Scientist: The target is the bacterial UPF0237 protein A2W80_04365: MNNNKEQVVITVLGANKPGILAGITRTIADSNVNVEDVSQKIMQDLFALMMMTDFSSANCSFEDFQSRMQAMGDQLQVKVFIQHEDVFRYQHRL

The starting nanobody, numbered sequentially along its chain, is: QVQLQESGGGLVQPGGSLRLSCAASGTDISKHTLGWYRQAPGKERELVASIDSDGRTTYAESVEGRFTISRDNVKNTLYLQMNSLKPEDTAMYYCRDYRTNSWGQGTQVTVSS

Modelled complex:
């Protein structure tokens, strides 16, 4: 059995309003994704969230998770960016 | 090749009902996140309803309690049941498959007396 973690970074940006964190975290939980770290900042009317998550036990593919999170972002009228750890590790990769 | 084909739009009186269909080909939509969007003249396209791979649904506040999104995996078809229609629901309705980033061509819904 392999204890490799598969880390996925979630970034959420948009106008601050009730329910953003709840909708995002509900979607993460429904996907059986474990939240490892959360950084939330509210600057005036701007909501900013960055989450480090462990995708290794997810109940869906990474592509399906992206789809779920994009739909939730559209519902909440916020931008959701989801990056797999391989992309995040390479500073020249883009 | 993924294709999405909407149908079921039309002219209906206020208070009426319509059922929109989105038939998919070239992909199995049973485990995809899907959505219905609408666009009224002069307005931006907006999300109306979504259904994820686990069957969990979301709705815009303006349609909650009146519209129901559902999926028939045997027919590979997404539905939108629209009840208690209002003139404000008049728009071109589009289905979207988020997994394949595919859109249909749209079906017109017009609510007027």
């Amino acid at each position: 059995m392999n204890n490799n973690k598969e880390q996925v970074v979630i970034t959420v940006l948009g106008a601050n309003k009730p329910g953003i964190l709840a909708g995002i975290t509900r979607t993460i939980a429904d996907s059986n994704v474990n939240v490892e770290d959360v950084s939330q900042k509210i600057m005036q009317d701007l909501f900013a969230l960055m989450m480090m998550t462990d995708f290794s036990s997810a109940n869906c593919s990474f592509e399906d998770f992206q789809s779920r999170m994009q739909a939730m972002g559209d519902q909440l009228q916020v931008k959701v960016f989801i990056q797999h750890e391989d992309v995040f590790r390479y500073q020249h990769r883009l | 090749q993924v294709q999405l084909q909407e149908s079921g739009g039309g002219l209906v009186q206020p208070g009426g009902s319509l059922r929109l269909s989105c038939a998919a080909s070239g992909t199995d939509i049973s485990k995809h996140t899907l959505g219905w969007y609408r666009q009224a003249p002069g307005k931006e396209r907006e999300l109306v309803a979504s259904i994820d791979s686990d069957g969990r649904t979301t709705y815009a506040e303006s349609v909650e309690g009146r519209f129901t999104i559902s999926r028939d995996n045997v027919k590979n078809t997404l539905y939108l049941q629209m009840n208690s229609l209002k003139p404000e629901d008049t728009a071109m309705y589009y289905c979207r498959d988020y997994r394949t980033n595919s859109w249909g061509q749209g079906t017109q819904v017009t609510v007027s007396s």

Colleague: All structures and outcomes here are computed, and none is confirmed by experiment.

Scientist: The first trial is Asp54 to Ser in the binder's CDR2. Is it worth synthesizing for tighter binding?

Colleague: Probably not. The starting design has no reliable placement, so Asp54 has no known partner, and predicted binding looks unchanged. The variant doesn't settle either, and the start remains the incumbent.

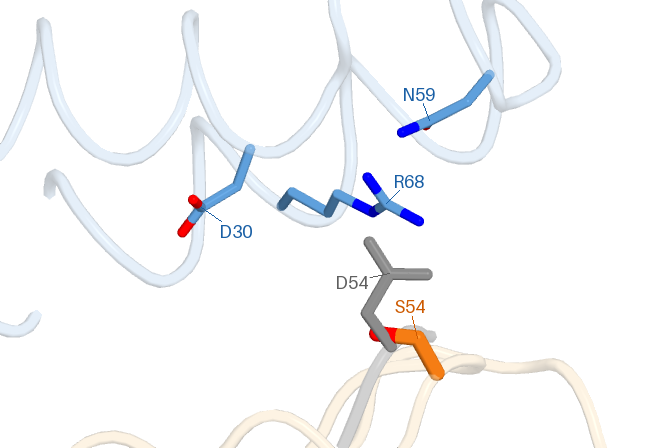
Asp54 to Ser near target Asp30, Asn59 and Arg68, with the old side chain gray, the new one orange and target residues blue. Only one of the repeated predictions is pictured each time, with dashes for its possible hydrogen bonds; the text goes by what most predictions agree on, which may be fewer bonds.

Scientist: Where does Tyr59 to Met, also in CDR2 and without known contacts, stand against the incumbent?

Colleague: Behind it in predicted binding. Neither design docks convincingly, so contacts can't say why.

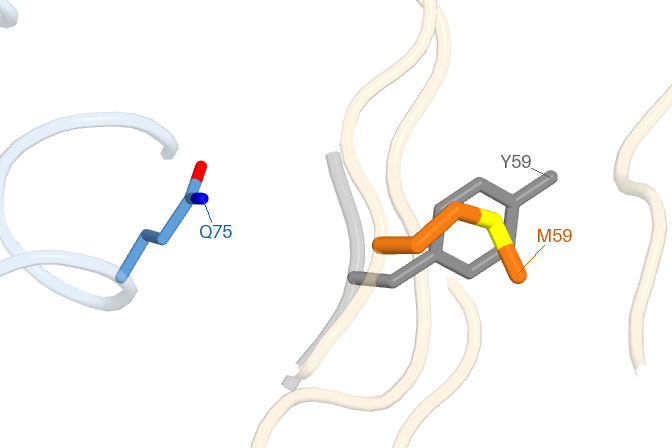
Tyr59 to Met near target Gln75.

Scientist: How does Arg56 to Asp in CDR2, with Arg99 to Ser in CDR3, compare? Neither arginine has an established partner.

Colleague: Its predicted affinity falls short. The pair makes the binder more negative, but placement stays uncertain and neither mutation can be singled out.

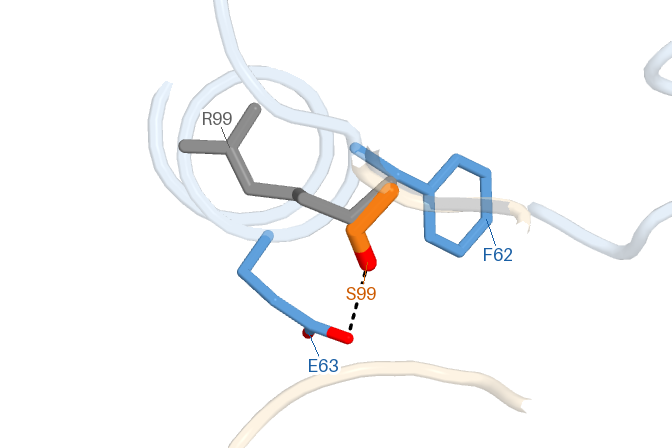
Arg99 to Ser near target Phe62 and Glu63, with the old binder laid onto the new pose.

Scientist: Is Arg56 to Gly with CDR3's Tyr98 to Phe, again from unknown contacts, a stronger binder?

Colleague: No, it is predicted to be weaker. One position loses its side chain and the other a hydroxyl, with no dependable structure to show which matters.

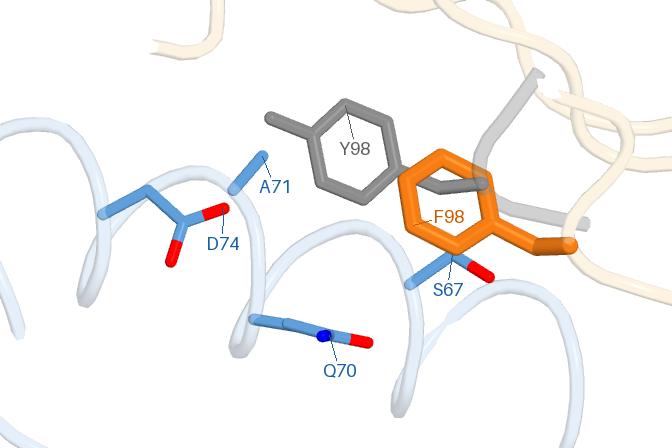
Tyr98 to Phe near target Ser67, Gln70, Ala71 and Asp74.

Scientist: Asp52 in CDR2 has no defined contacts either. Would Asp52 to Trp bind less well?

Colleague: No, it is predicted to bind better, and becomes the incumbent. The binder now has a credible position, with Trp52 against the target's Thr27, Asp30 and Arg68. The broad indole probably anchors it by covering helical surface that a short aspartate cannot.

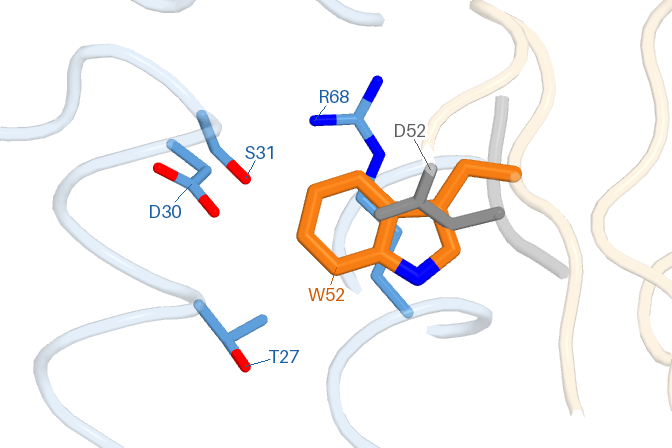
Asp52 to Trp near target Thr27, Asp30, Ser31 and Arg68.

Scientist: Asp54 now forms a salt bridge with the target's Arg68. Is Asp54 to Asn worth making?

Colleague: No, it is predicted to bind far worse, and the placement becomes uncertain. Asparagine keeps the shape without the charge, so the salt bridge seems important. Serine may have been harmless earlier because there was no settled interface to lose.

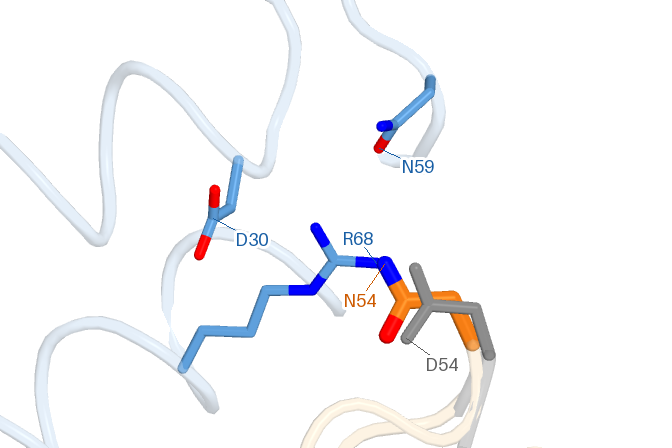
Asp54 to Asn, laid onto the earlier pose, near target Asp30, Asn59 and Arg68.

Scientist: Ser53 in CDR2 only grazes the target's Asp64 and Arg68. Where does Ser53 to Lys stand?

Colleague: Far behind in the prediction, with no stable docking. Lysine might have paired with Asp64, but its length and its charge near Arg68 may not fit here.

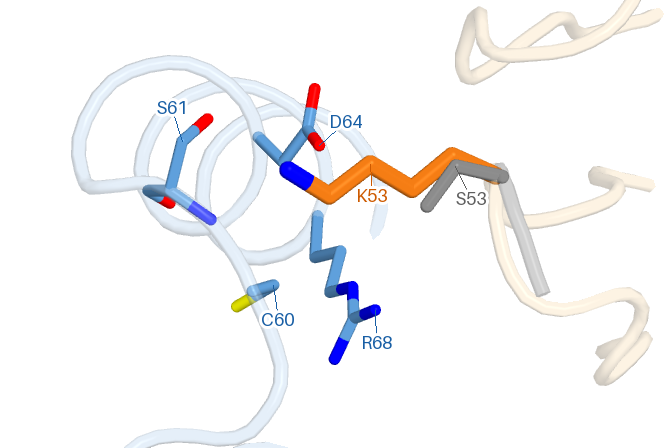
Ser53 to Lys, laid onto the earlier pose, near target Asp64 and Arg68.

Scientist: Tyr98 lies against the target's Ser67, Gln70 and Ala71. How does Tyr98 to Thr compare?

Colleague: It falls far short in modelled affinity and loses its defined position. Threonine is probably too short to cover that stretch of helix.

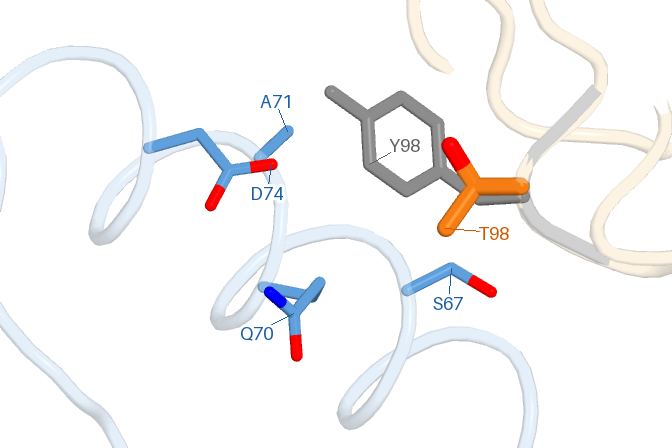
Tyr98 to Thr, laid onto the earlier pose, near target Ser67, Gln70 and Ala71.

Scientist: Does Trp52 to Gln, replacing the ring that meets the target's Thr27, Asp30 and Arg68, give a stronger binder?

Colleague: No, a much weaker one is predicted, and the docking is unreliable again. Glutamine can hydrogen bond but lacks the large flat face that this site seems to need.

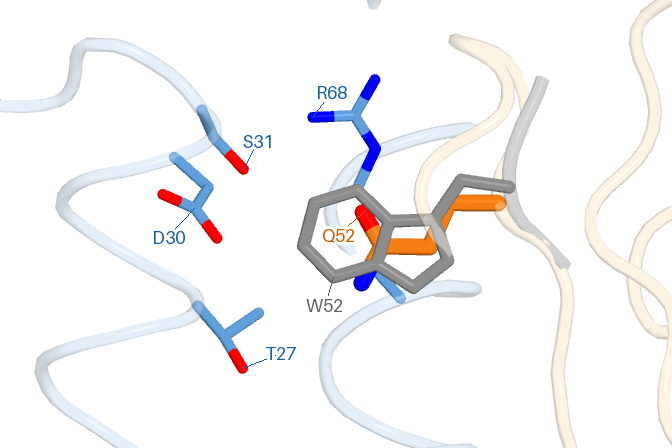
Trp52 to Gln, laid onto the earlier pose, near target Thr27, Asp30 and Arg68.

Scientist: Thr33 in CDR1 contacts the target's Ser67, and Thr58 in CDR2 hydrogen bonds to its Gln75. Would Thr33 to Ala with Thr58 to Leu bind less well?

Colleague: No, predicted binding improves, and both carry forward. Ala33 only brushes the target's Asp64 and Ser67, while Leu58 rests on its Ala71 and Met72. Trp52 leaves target Thr27 for Asp64 and Ser67, hydrogen bonding to the latter, and framework Leu47 loses target Asp74 and Gln75. Leucine may suit that nonpolar patch and alanine may make room for the indole, but their contributions can't be separated.

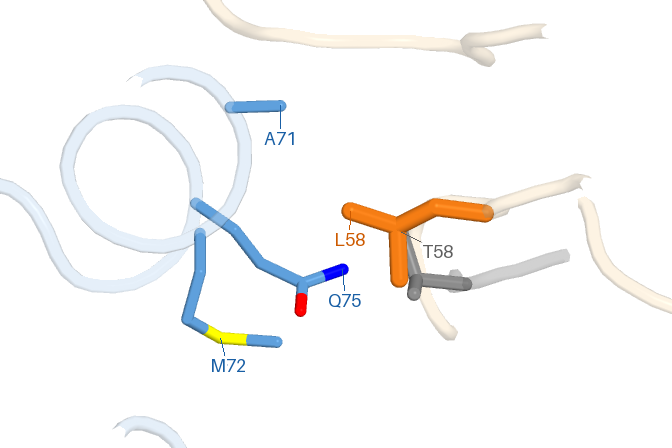
Thr58 to Leu near target Ala71, Met72 and Gln75.

Scientist: Tyr98 now touches just the target's Ser67. Is Tyr98 to Leu worth synthesizing?

Colleague: No, it is predicted to bind worse. Leu98 contacts the target's Ser67 and Gln70, with a backbone hydrogen bond to Ser67. However, Trp52 shifts back toward target Thr27, losing Asp64 and its own bond to Ser67, while Leu47 trades target Ala71 for Asp74 and Gln75. Tyrosine may hold the whole interface in a better register.

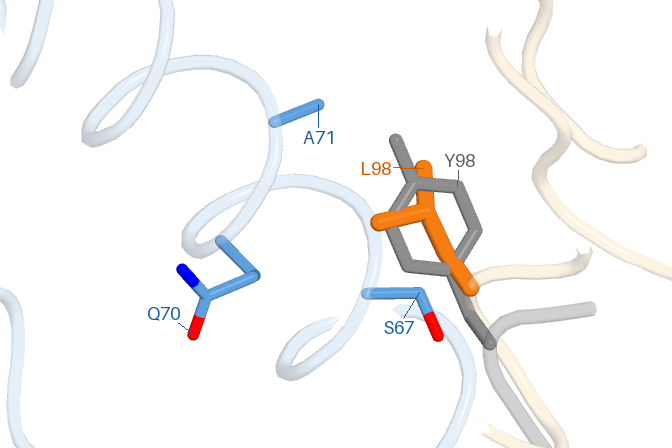
Tyr98 to Leu near target Ser67, Gln70 and Ala71.

Scientist: Ser50 in CDR2 hardly reaches the target's Ala71. Where does Ser50 to Gly stand?

Colleague: Far behind in predicted binding, with no trustworthy placement. So slight a contact doesn't explain that, though glycine might loosen the strand leading to Trp52.

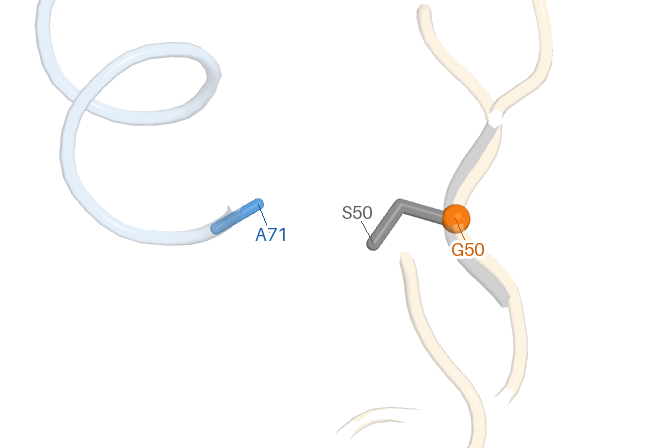
Ser50 to Gly, laid onto the earlier pose, near target Ala71.

Scientist: Trp52 covers the target's Asp64, Ser67, Arg68 and Ala71, and hydrogen bonds to Ser67. How does the reversion, Trp52 to Asp, compare?

Colleague: Its predicted affinity falls far short. Asp52 makes a salt bridge with the target's Arg68, and the binder's Arg56 reaches target Asp30. One new charge pair apparently cannot replace a ring spanning two helical turns.

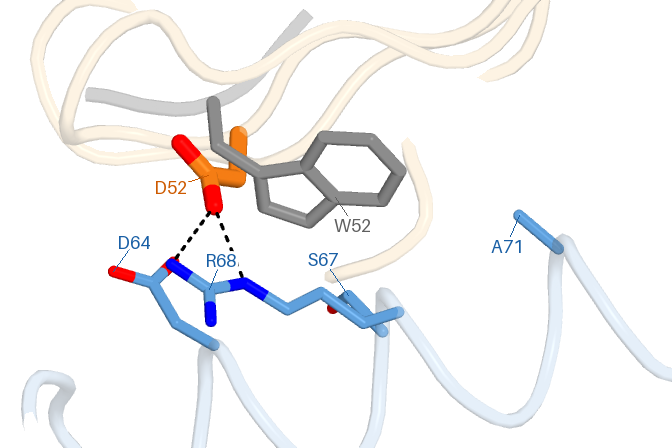
Trp52 to Asp near target Asp64, Ser67, Arg68 and Ala71.

Scientist: Ser53 now hydrogen bonds to the target's Asp64, and Tyr59 has a backbone hydrogen bond with its Gln75. Is Ser53 to Ile with Tyr59 to Leu stronger?

Colleague: No, it is predicted to be far weaker, and its position is unresolved. Crowding at 53 would fit the lysine result, but either mutation could be responsible.

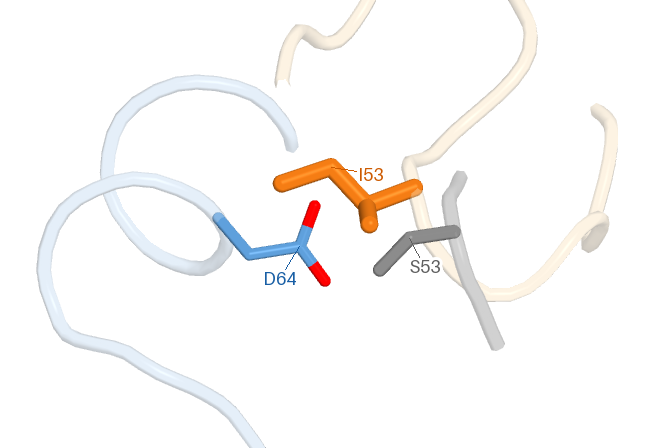
Ser53 to Ile near target Asp64.

Scientist: The binder's Arg56 sits close to the target's Arg68, a like charge. Would Arg56 to Tyr bind less well?

Colleague: No, it is expected to bind better, making it the incumbent. Tyr56 lies against the target's Asp30 and Arg68 and hydrogen bonds to Asp30. Trp52 gains a hydrogen bond to the backbone of target Asp64, while Ser53 loses its bond to that residue. Tyrosine probably both relieves repulsion and adds a well-fitting surface.

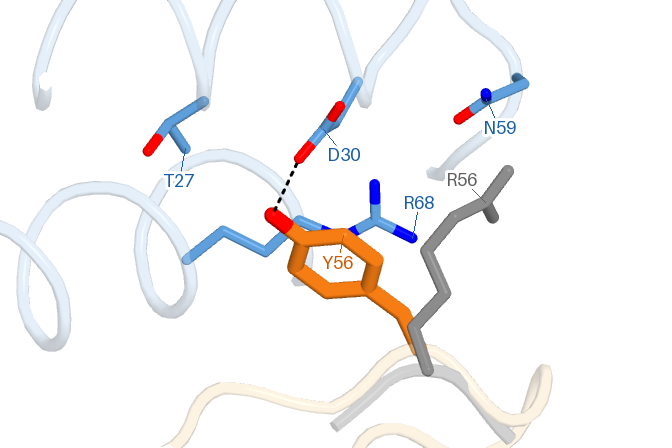
Arg56 to Tyr near target Thr27, Asp30, Asn59 and Arg68.

Scientist: Is Tyr56 to Ile, replacing that ring against the target's Asp30 and Arg68, worth making?

Colleague: No, its computed binding is far worse. Ile56 only skims the target's Arg68 and misses Asp30, although Ser53 regains its bond to target Asp64. Isoleucine is also uncharged, so removing repulsion seems insufficient without tyrosine's ring or hydroxyl.

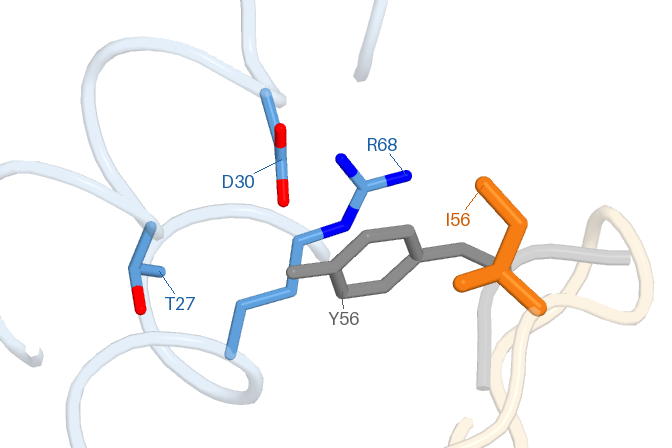
Tyr56 to Ile near target Thr27, Asp30 and Arg68.

Scientist: Arg96 in CDR3 forms a salt bridge with the target's Asp74. Where does Arg96 to Lys stand?

Colleague: About level in predicted binding, so arginine stays. Lys96 loses the bridge and just grazes the target's Gln70, and Trp52 loses its bond to the backbone of target Asp64. Those two interactions appear dispensable, at least with a positive charge still at 96.

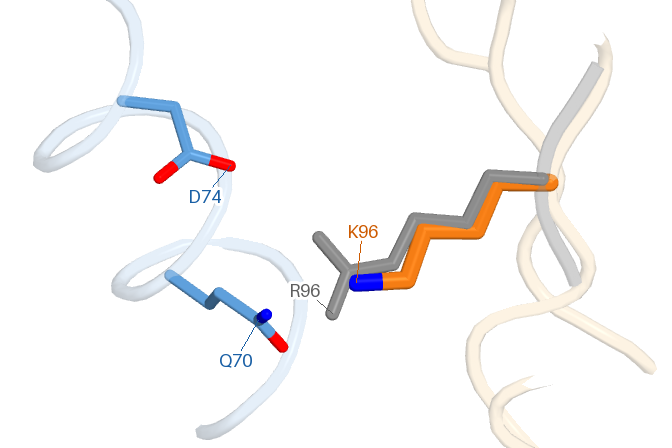
Arg96 to Lys near target Gln70 and Asp74.

Scientist: Tyr59 still has its backbone hydrogen bond with the target's Gln75. How does Tyr59 to Ser compare?

Colleague: It closely matches the incumbent's predicted affinity and isn't adopted. Ser59 keeps the bond, which suggests the ring is unnecessary here. That doesn't explain methionine's earlier cost, so other replacements may not be harmless.

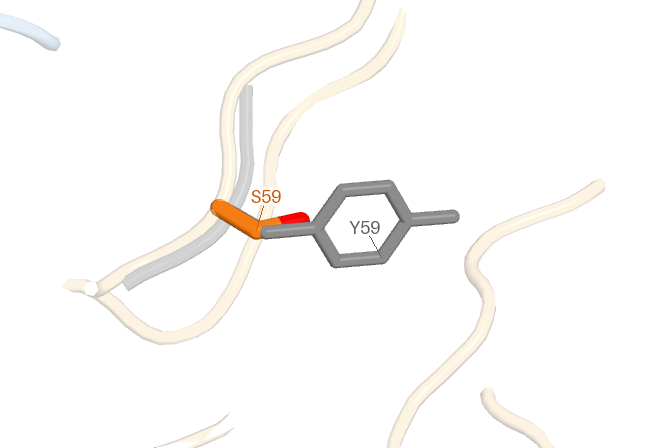
Tyr59 to Ser, with no target residue close enough to be drawn.

Scientist: Is Tyr59 to Arg with Arg96 to Pro stronger? The old residues bond to the target's Gln75 and Asp74, respectively.

Colleague: No, it is predicted to be far weaker, with no convincing docking. Proline removes a charge and could distort the base of CDR3, but the arginine at 59 may contribute too.

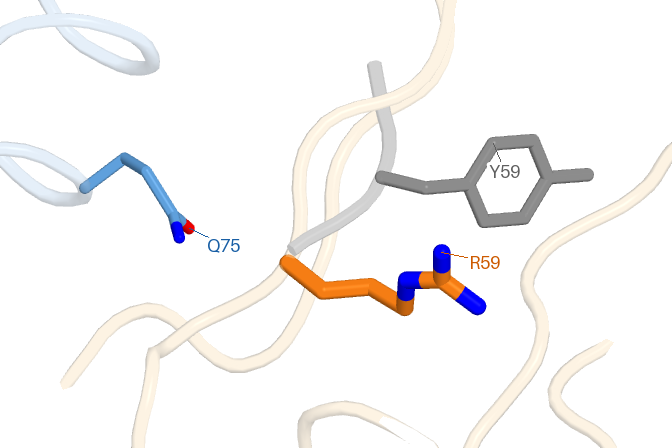
Tyr59 to Arg near target Gln75.

Scientist: Which design is best overall?

Colleague: The one carrying Thr33 to Ala, Asp52 to Trp, Arg56 to Tyr and Thr58 to Leu. It has a confidently modelled interface and is predicted to bind far better than the start: QVQLQESGGGLVQPGGSLRLSCAASGTDISKHALGWYRQAPGKERELVASIWSDGYTLYAESVEGRFTISRDNVKNTLYLQMNSLKPEDTAMYYCRDYRTNSWGQGTQVTVSS

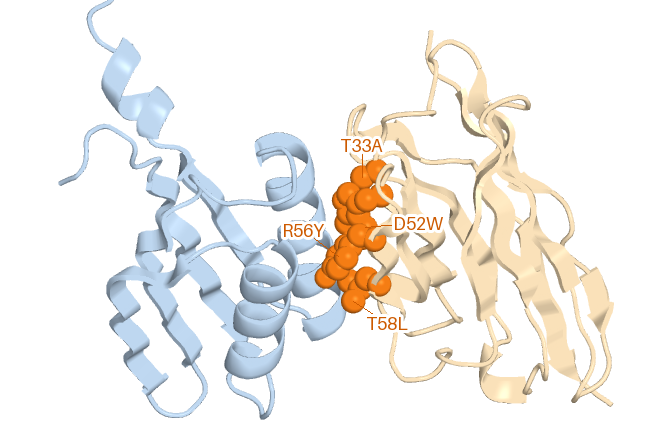
The final complex, with the target pale blue, the binder pale orange and side chains that differ from the start as orange spheres.

Scientist: What does this target want from a binder?

Colleague: The predictions favor covering its helix from Glu63 to Gln75, along with neighboring Asp30. Around the target's Arg68, they favor a large aromatic anchor at binder position 52, a negative charge at 54 and a tyrosine at 56 that also reaches target Asp30. Further along, nonpolar Leu47 and Leu58 cover the target's Ala71, with Leu58 also on Met72, though Leu58 is only tested together with Ala33.

The binder's Tyr98 meets target Ser67 and is predicted to do better than smaller, nonaromatic residues. At the ends of the patch, binder Arg99 pairs with target Glu63, framework Tyr37 and Arg96 engage target Asp74, and the backbone at 59 bonds to target Gln75. Lysine at 96 and serine at 59 look tolerable.

The predictions argue against giving up the rings at 52, 56 or 98, neutralizing 54 in the docked design, or putting glycine at 50. They also disfavor long, positive side chains at 53 or 56, close to the target's Arg68.